# Antibody replacements against a bacterial LTXXQ motif family protein

An isoleucine at the start of a helix, just after a loop glycine, marks the site considered here on the target, a bacterial LTXXQ motif family protein. The binder is an antibody Fv whose heavy-chain loops converge on that residue. All structures and effects on binding are computed, and none is measured.

Target sequence: MKKIIVLLLLLTVSVAQAQKNQKAVALAEKLSKVMEFDEDQNAKLLELILDRNNKKRALRKEYADDKDTFKVKAKEVEKAYNKDLRVLAGIEKFKLLVVYRKAKRAANN

Starting binder: VH: QVQLVQSGAEVKKPGSSVKVSCKASGYTFKFYGIHWVRQAPGQGLEWMGEIWAYDGETDYNQRFKGRVTITADESTSTAYMELSSLRSEDTAVYYCARSMLNRYGILVIWGQGTLVTVSS VL: DIVMTQTPLSLSVTPGQPASISCRSSQSLVSFFGTTLLHWYLQKPGQSPQLLIYEVSKRASGVPDRFSGSGSGTDFTLKISRVEAEDVGVYYCMQGVQTRLTFGQGTKLEIK

Structure prediction before any mutation:
Amino acid sequence: MKKIIVLLLLLTVSVAQAQKNQKAVALAEKLSKVMEFDEDQNAKLLELILDRNNKKRALRKEYADDKDTFKVKAKEVEKAYNKDLRVLAGIEKFKLLVVYRKAKRAANN
Amino acid sequence: QVQLVQSGAEVKKPGSSVKVSCKASGYTFKFYGIHWVRQAPGQGLEWMGEIWAYDGETDYNQRFKGRVTITADESTSTAYMELSSLRSEDTAVYYCARSMLNRYGILVIWGQGTLVTVSS
Amino acid sequence: DIVMTQTPLSLSVTPGQPASISCRSSQSLVSFFGTTLLHWYLQKPGQSPQLLIYEVSKRASGVPDRFSGSGSGTDFTLKISRVEAEDVGVYYCMQGVQTRLTFGQGTKLEIK
């Protein structure tokens, strides 16, 4: 009974990890199409998204009982991600993302 | 021909605010970041913050604890730095500097500096 | 914050002789993309700082080849092969790997 419960918990954790990676891959592919990234830029974008997501997850655990500190530090992680993304894309490709984001916000309202 | 020209020297009393301007010319203003760096008399360089003119995103040195506000006006190609609640320790030369295109904060072009003197 | 420590803080050099300035960082300066974000600035007397060396070893436009930079990880060096009178000023290393940029204390170079 206890061994079966432990095995089911381990399988659940493995499935959750794969789903997080799949979402990051899908986001990387979408943003790469928007910014007209080549294969190398797409691969680096995926690494950047995973790094951001891992850092935010660690902060959520560390500051689970301090939401104000979590918000401040998570914003810092997001700002660092955007700076890395601007360097990866360069201004001409990053402008495509800015246009896309503005159009998406307008369509959702 | 790329230039950053700053506003003139200022004398301020403790507790007041100062707003230094940095007018850019010779390049497409919104494609670059503008940084602010200060230097107290006889001291080294201290980074205060930056603005990326394209979208107005700012970052600040937490040492100033919200006393610094950096803005940009694309229509005049001018960046501004406002420092509030001035203290005598804020007496310094304040520089603006433009970053290198598509790179992390490599400060390539510097303004001439603005002396701000805080005295009672 | 990443602390940048320069040595020496003052240097007096006979014209034509070499000079060497050390900069040590409290953390690695390697960016997410593998570029080392260590830069050198020169502030001549009465002037604004000017970019001298970027990304460890790349000379800025107009910088003479007697200036060279080297290093990796946390230890970096600026060398001047033959000091000239125009090289007088304060040299700063700076890191750009974090959002908050930080400078070394500066090294004042004088001619004796």

Numbering is sequential along each chain rather than by an antibody scheme. Residues labelled heavy-chain or light-chain belong to the binder, and all others to the target. Each round modifies the template, the best design so far, and is compared with it.

## Round 1: heavy-chain Phe31Tyr and Asn102Tyr

Heavy-chain Phe31Tyr adds a hydroxyl to a CDR-H1 ring resting on target Ile91. Heavy-chain Asn102Tyr enlarges a CDR-H3 residue that lies against Gly90 and hydrogen-bonds to the Ile91 backbone. Predicted binding, given both replacements, drops sharply. No reliable complex emerges, so contacts offer no explanation, and neither replacement can be blamed alone.

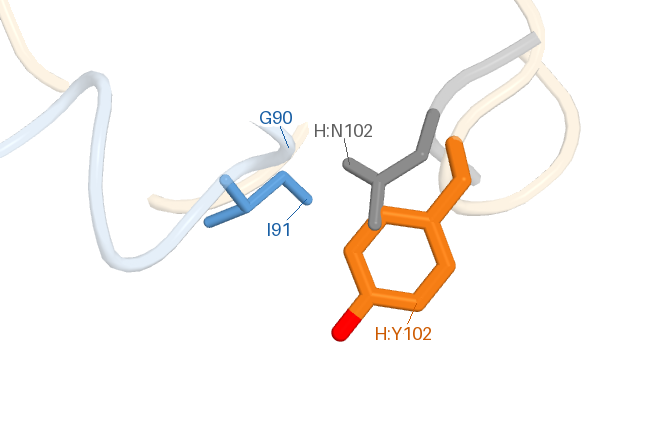
Heavy-chain Asn102Tyr is shown with the old side chain gray, the new one orange, and target Gly90 and Ile91 blue. Dashes in these pictures mark polar contacts in a single prediction; the text goes by what most predictions agree on, which may be fewer bonds.

## Round 2: heavy-chain Trp52Tyr and light-chain Phe33Val

Heavy-chain Trp52Tyr alters a CDR-H2 ring touching target Arg86, Ile91 and Phe94, while light-chain Phe33Val removes a CDR-L1 ring covering Asp84, Val87 and Leu88. In this binder, the pair greatly reduces predicted binding. The binder's placement becomes uncertain. Lost nonpolar surface may be responsible, at either position or both.

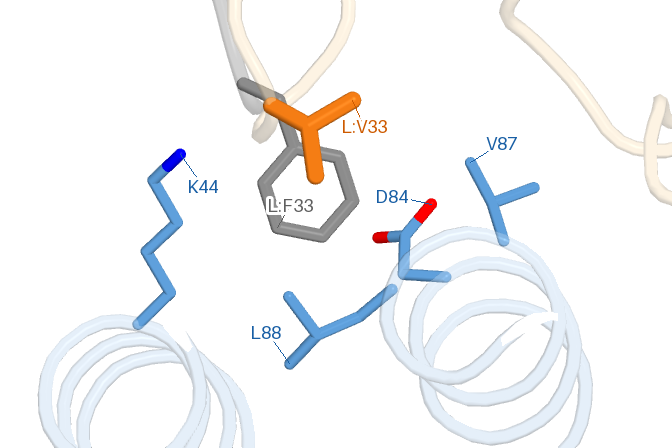
Light-chain Phe33Val is shown with target Asp84, Val87 and Leu88.

## Round 3: heavy-chain Trp52Phe

Heavy-chain Trp52Phe puts a phenyl ring in place of the indole against target Arg86, Ile91 and Phe94. Should the binder carry it, its affinity is expected to rise, and this variant becomes the template. Phenylalanine keeps the same partners, while heavy-chain Phe31 reaches Lys95 and heavy-chain Glu50 gains a salt bridge with Arg86. The smaller ring may let its neighbours settle closer to the target.

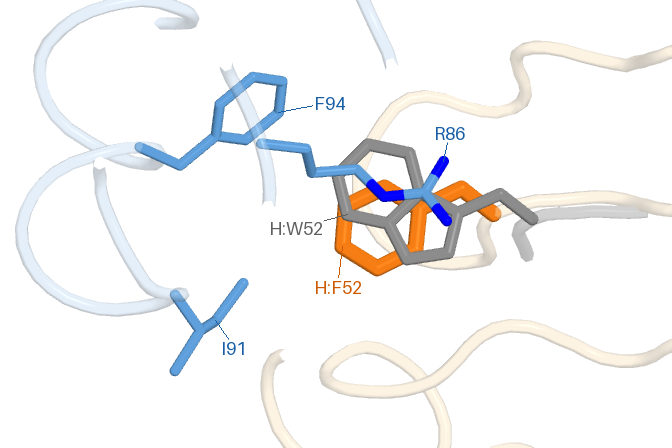
Heavy-chain Trp52Phe appears with target Arg86, Ile91 and Phe94.

## Round 4: heavy-chain Asn102Pro

Heavy-chain Asn102Pro removes the amide that meets target Gly90 and the Ile91 backbone. Computed binding to the target, given this replacement, drops steeply. The model yields no dependable arrangement to inspect. Proline cannot donate a hydrogen bond and restricts the backbone, either of which could disturb the fit of CDR-H3.

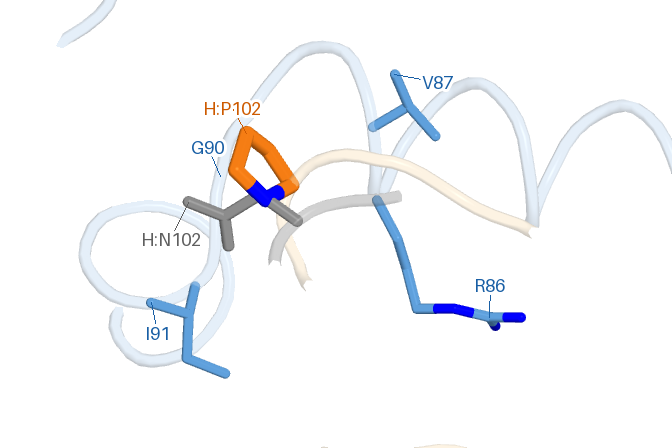
Heavy-chain Asn102Pro is drawn with target Arg86, Val87, Gly90 and Ile91.

## Round 5: heavy-chain Tyr54Leu

Heavy-chain Tyr54Leu replaces a CDR-H2 ring lying across target Ile91, Lys95 and Val98. In this binder, it boosts predicted binding and joins the template. Leucine retains Lys95 and Val98 but leaves Ile91, as does heavy-chain Phe52, and light-chain Phe32 parts from Asp51. These losses do not explain the gain, though a compact aliphatic group may better suit Val98 and the hydrocarbon stem of Lys95.

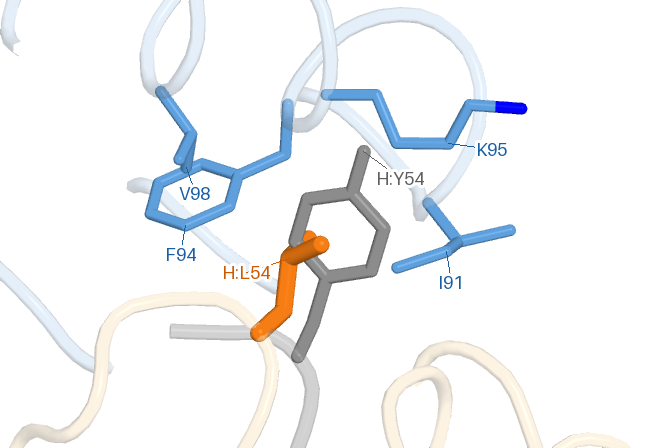
Heavy-chain Tyr54Leu is shown with target Ile91, Lys95 and Val98.

## Round 6: heavy-chain Tyr104Ser

Heavy-chain Tyr104Ser shortens a CDR-H3 residue that touches target Asp84 and Val87 in the starting binder but rests on Lys83 in the template. Should the binder carry this replacement, its modelled affinity will fall. Serine only grazes Lys83 and Val87. Losing the ring's broad surface apparently outweighs gains elsewhere, including a salt bridge from heavy-chain Asp55 to Arg86.

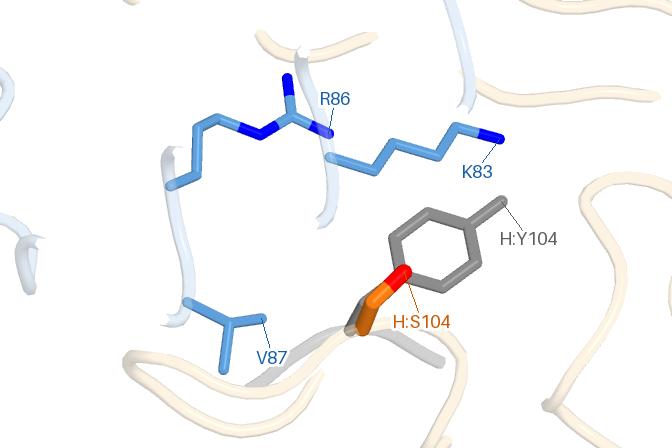
Heavy-chain Tyr104Ser appears with target Lys83, Arg86 and Val87.

## Round 7: heavy-chain Phe31Ile and light-chain Phe32Val

Heavy-chain Phe31Ile removes a ring touching target Ile91 and Lys95, and light-chain Phe32Val removes a CDR-L1 ring touching Glu47 and Leu48. Predicted binding, given the pair, stays about level, so the template is unchanged. The isoleucine keeps only Ile91. The valine contacts Leu48 and Asp84 and makes a backbone hydrogen bond to Lys44, which light-chain Phe33 now also touches. Both positions may accept smaller nonpolar groups, although opposing effects could cancel.

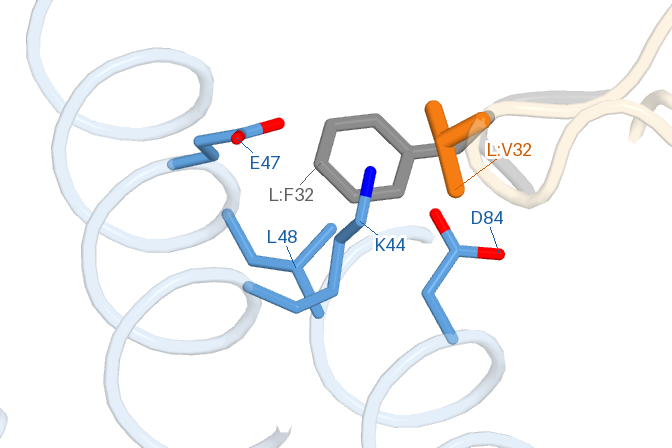
Light-chain Phe32Val is drawn with target Lys44, Glu47, Leu48 and Asp84.

## Round 8: heavy-chain Asp55Lys

Heavy-chain Asp55Lys reverses the charge of a CDR-H2 residue lying against target Phe94. In this binder, the reversal reduces computed binding. The lysine sits near Arg101, and repulsion probably outweighs the added packing on Ile91 and a salt bridge between heavy-chain Asp59 and Lys79.

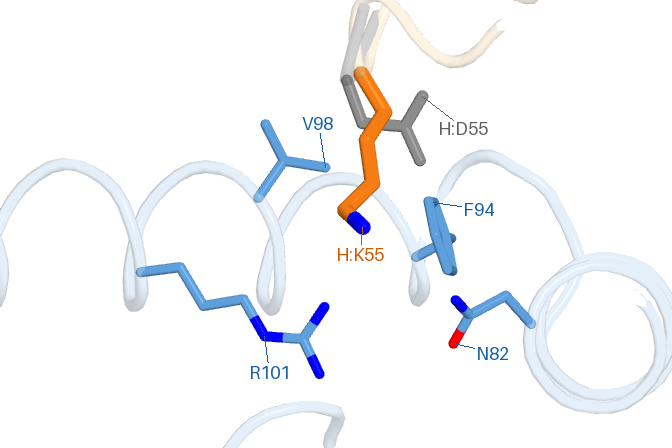
Heavy-chain Asp55Lys is shown with target Phe94, Val98 and Arg101.

## Round 9: light-chain Phe32Ile

Light-chain Phe32Ile exchanges the ring on target Glu47 and Leu48 for a branched side chain. Should the binder carry it, its predicted affinity will hold roughly steady, and the template keeps phenylalanine. Isoleucine contacts Leu48 and Asp51, and light-chain Phe33 also reaches Leu48. Nonpolar contact here apparently needs no aromatic ring.

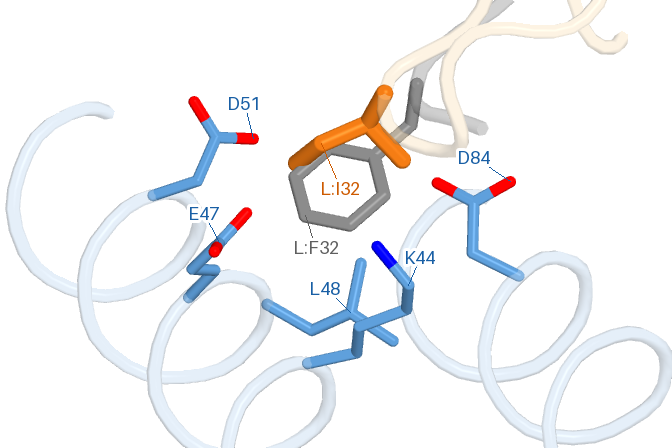
Light-chain Phe32Ile appears with target Glu47, Leu48 and Asp51.

## Round 10: heavy-chain Asn102Ser

Heavy-chain Asn102Ser shortens the polar residue that meets target Gly90 and the Ile91 backbone. Modelled binding, given serine, drops sharply. The hydrogen bond survives, but the Gly90 contact disappears and heavy-chain Asp55 leaves Phe94. Glycine leaves the target's backbone exposed, and asparagine may have the right size to both cover it and bond beside it.

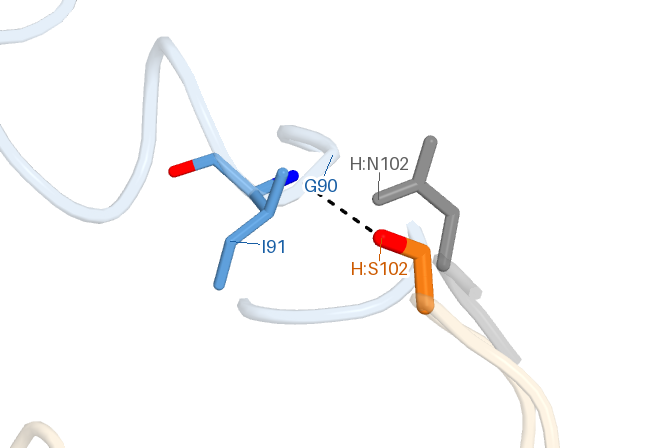
Heavy-chain Asn102Ser is drawn with target Gly90 and Ile91.

## Round 11: heavy-chain Leu54Gln

Heavy-chain Leu54Gln introduces an amide where leucine touches target Lys95 and Val98. In this binder, it greatly reduces predicted binding. Glutamine contacts Ile91 and Lys95 but not Val98, and heavy-chain Phe31 loses Lys95. Since tyrosine and leucine both reach Val98, nonpolar cover of that residue probably matters.

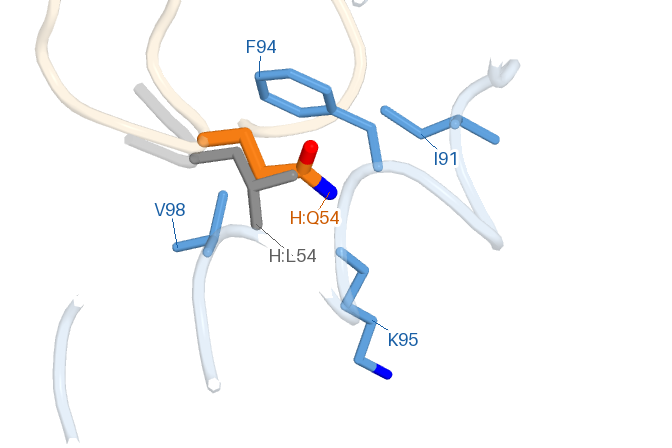
Heavy-chain Leu54Gln is shown with target Ile91, Lys95 and Val98.

## Round 12: light-chain Phe32Arg

Light-chain Phe32Arg places a positive charge where the ring meets target Glu47 and Leu48. Should the binder carry it, its affinity is expected to fall. Arginine lies against Leu48 and Asp84 and forms salt bridges with Asp51 and Asp84, but also approaches Lys55. That repulsion, with the cost of stripping water from charged groups, may exceed what the bridges return.

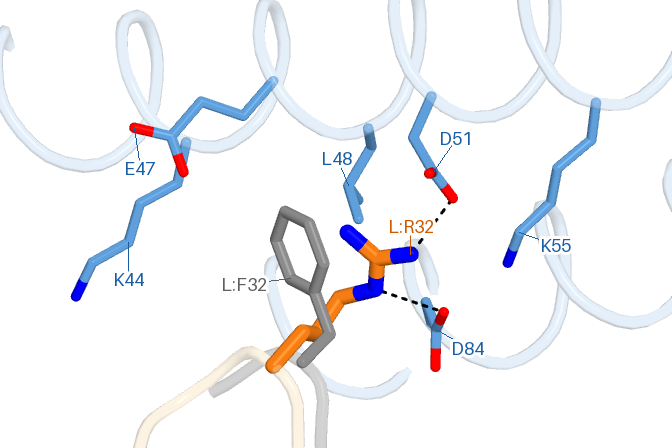
Light-chain Phe32Arg appears with target Leu48, Asp51, Lys55 and Asp84.

## Round 13: heavy-chain Leu101Lys and Tyr104Phe

Heavy-chain Leu101Lys adds charge to a CDR-H3 residue that just brushes target Ile91, and heavy-chain Tyr104Phe removes the hydroxyl from the ring on Lys83. Computed binding, given both, drops. Each keeps its contact and light-chain Phe32 gains Asp51, so the contacts neither explain the decline nor assign it to either replacement.

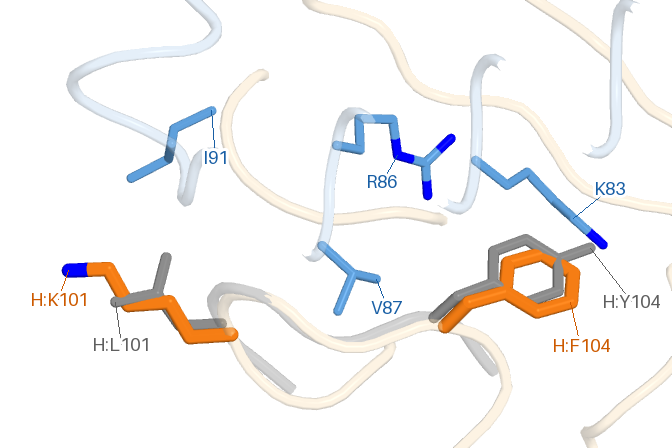
Heavy-chain Tyr104Phe and Leu101Lys are drawn with target Lys83, Arg86, Val87 and Ile91.

## Round 14: heavy-chain Asn102Ser and light-chain Gly96Ser

Heavy-chain Asn102Ser, at the contact with target Gly90 and Ile91, is combined with light-chain Gly96Ser, at a CDR-L3 position with no consistent target contact. In this binder, the combination strongly reduces predicted binding. Heavy-chain Ser102 again keeps the hydrogen bond and loses Gly90, while light-chain Ser96 finds no lasting partner. Round 10 suggests that the heavy-chain replacement suffices to explain the loss.

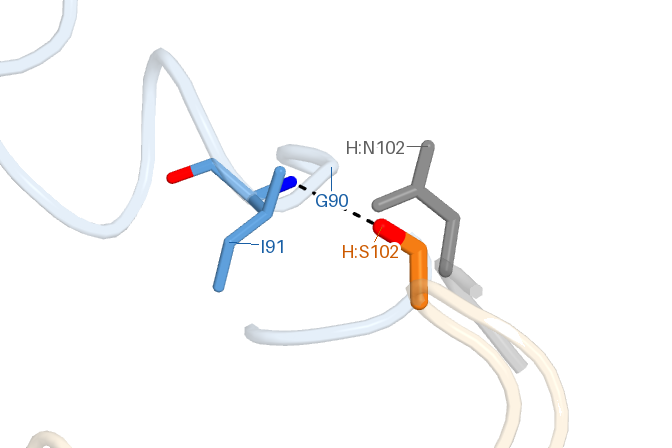
Heavy-chain Asn102Ser is shown with target Gly90 and Ile91.

## Round 15: heavy-chain Leu101Phe

Heavy-chain Leu101Phe enlarges the residue that lightly touches target Ile91. Should the binder carry it, its modelled affinity will fall steeply. The ring now rests on Ile91 and light-chain Phe32 gains Asp51, neither of which accounts for the result. The extra bulk might strain CDR-H3 next to heavy-chain Asn102.

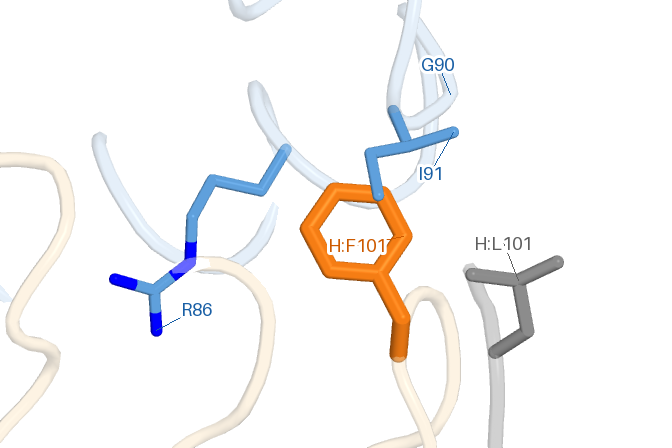
Heavy-chain Leu101Phe appears with target Arg86, Gly90 and Ile91.

## Round 16: heavy-chain Phe31Asp and light-chain Thr99Val

Heavy-chain Phe31Asp substitutes an acid for the ring on target Ile91 and Lys95, and light-chain Thr99Val makes a CDR-L3 residue on Lys83 nonpolar. Predicted binding, given the pair, rises, and both enter the template. The aspartate keeps Ile91 and forms a salt bridge with Lys95, despite nearby Glu92. The valine spreads over Lys79, Ala80 and Lys83. Heavy-chain Phe52 regains Ile91, heavy-chain Asp55 shifts from Phe94 to Val98, and heavy-chain Asp59 pairs with Lys79. Charge pairing and broader packing may both help, but their contributions are not separated.

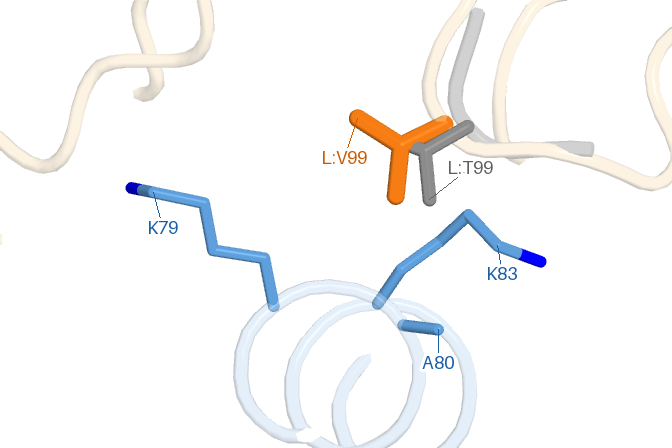
Light-chain Thr99Val is drawn with target Lys79, Ala80 and Lys83.

## The resulting design

The best design carries heavy-chain Phe31Asp, Trp52Phe and Tyr54Leu with light-chain Thr99Val. It is predicted to bind far better than the starting binder, and its interface is modelled with confidence.

Its sequence: VH: QVQLVQSGAEVKKPGSSVKVSCKASGYTFKDYGIHWVRQAPGQGLEWMGEIFALDGETDYNQRFKGRVTITADESTSTAYMELSSLRSEDTAVYYCARSMLNRYGILVIWGQGTLVTVSS VL: DIVMTQTPLSLSVTPGQPASISCRSSQSLVSFFGTTLLHWYLQKPGQSPQLLIYEVSKRASGVPDRFSGSGSGTDFTLKISRVEAEDVGVYYCMQGVQVRLTFGQGTKLEIK

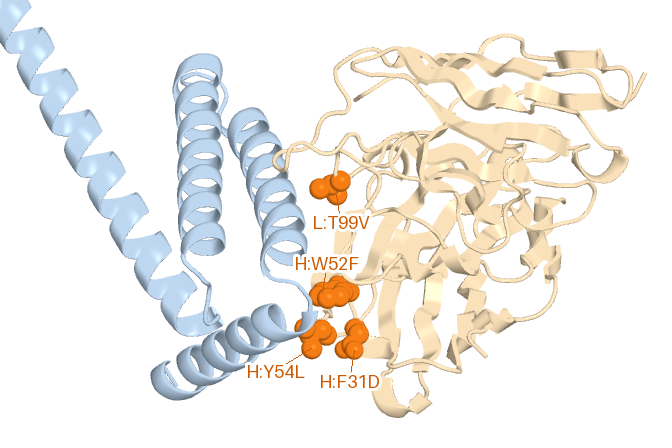
The whole complex shows the target in pale blue, the binder in pale orange, and side chains differing from the start as orange spheres.

## What the target wants from a binder

The predictions favor asparagine at heavy-chain 102, covering target Gly90 and bonding to the Ile91 backbone. Nearby they favor moderately sized nonpolar groups: phenylalanine at heavy-chain 52 against Arg86, Ile91 and Phe94, and leucine at heavy-chain 54 against Lys95 and Val98. Tyrosine is preferred to serine at heavy-chain 104, on Lys83. Light-chain 32 accepts phenylalanine or isoleucine against Leu48, while light-chain Phe33, never varied alone, covers Asp84, Val87 and Leu88.

In the best model, heavy-chain Asp31, Glu50 and Asp59 answer the basic target residues Lys95, Arg86 and Lys79, respectively. Heavy-chain Asp31 and light-chain Val99 are supported only as a pair.

The predictions disfavor positive charge at heavy-chain 55 or light-chain 32, glutamine at heavy-chain 54, phenylalanine at heavy-chain 101, and serine or proline at heavy-chain 102. Added contacts alone do not ensure better predicted binding, which appears to depend more on matching each side chain's size and charge to its surroundings.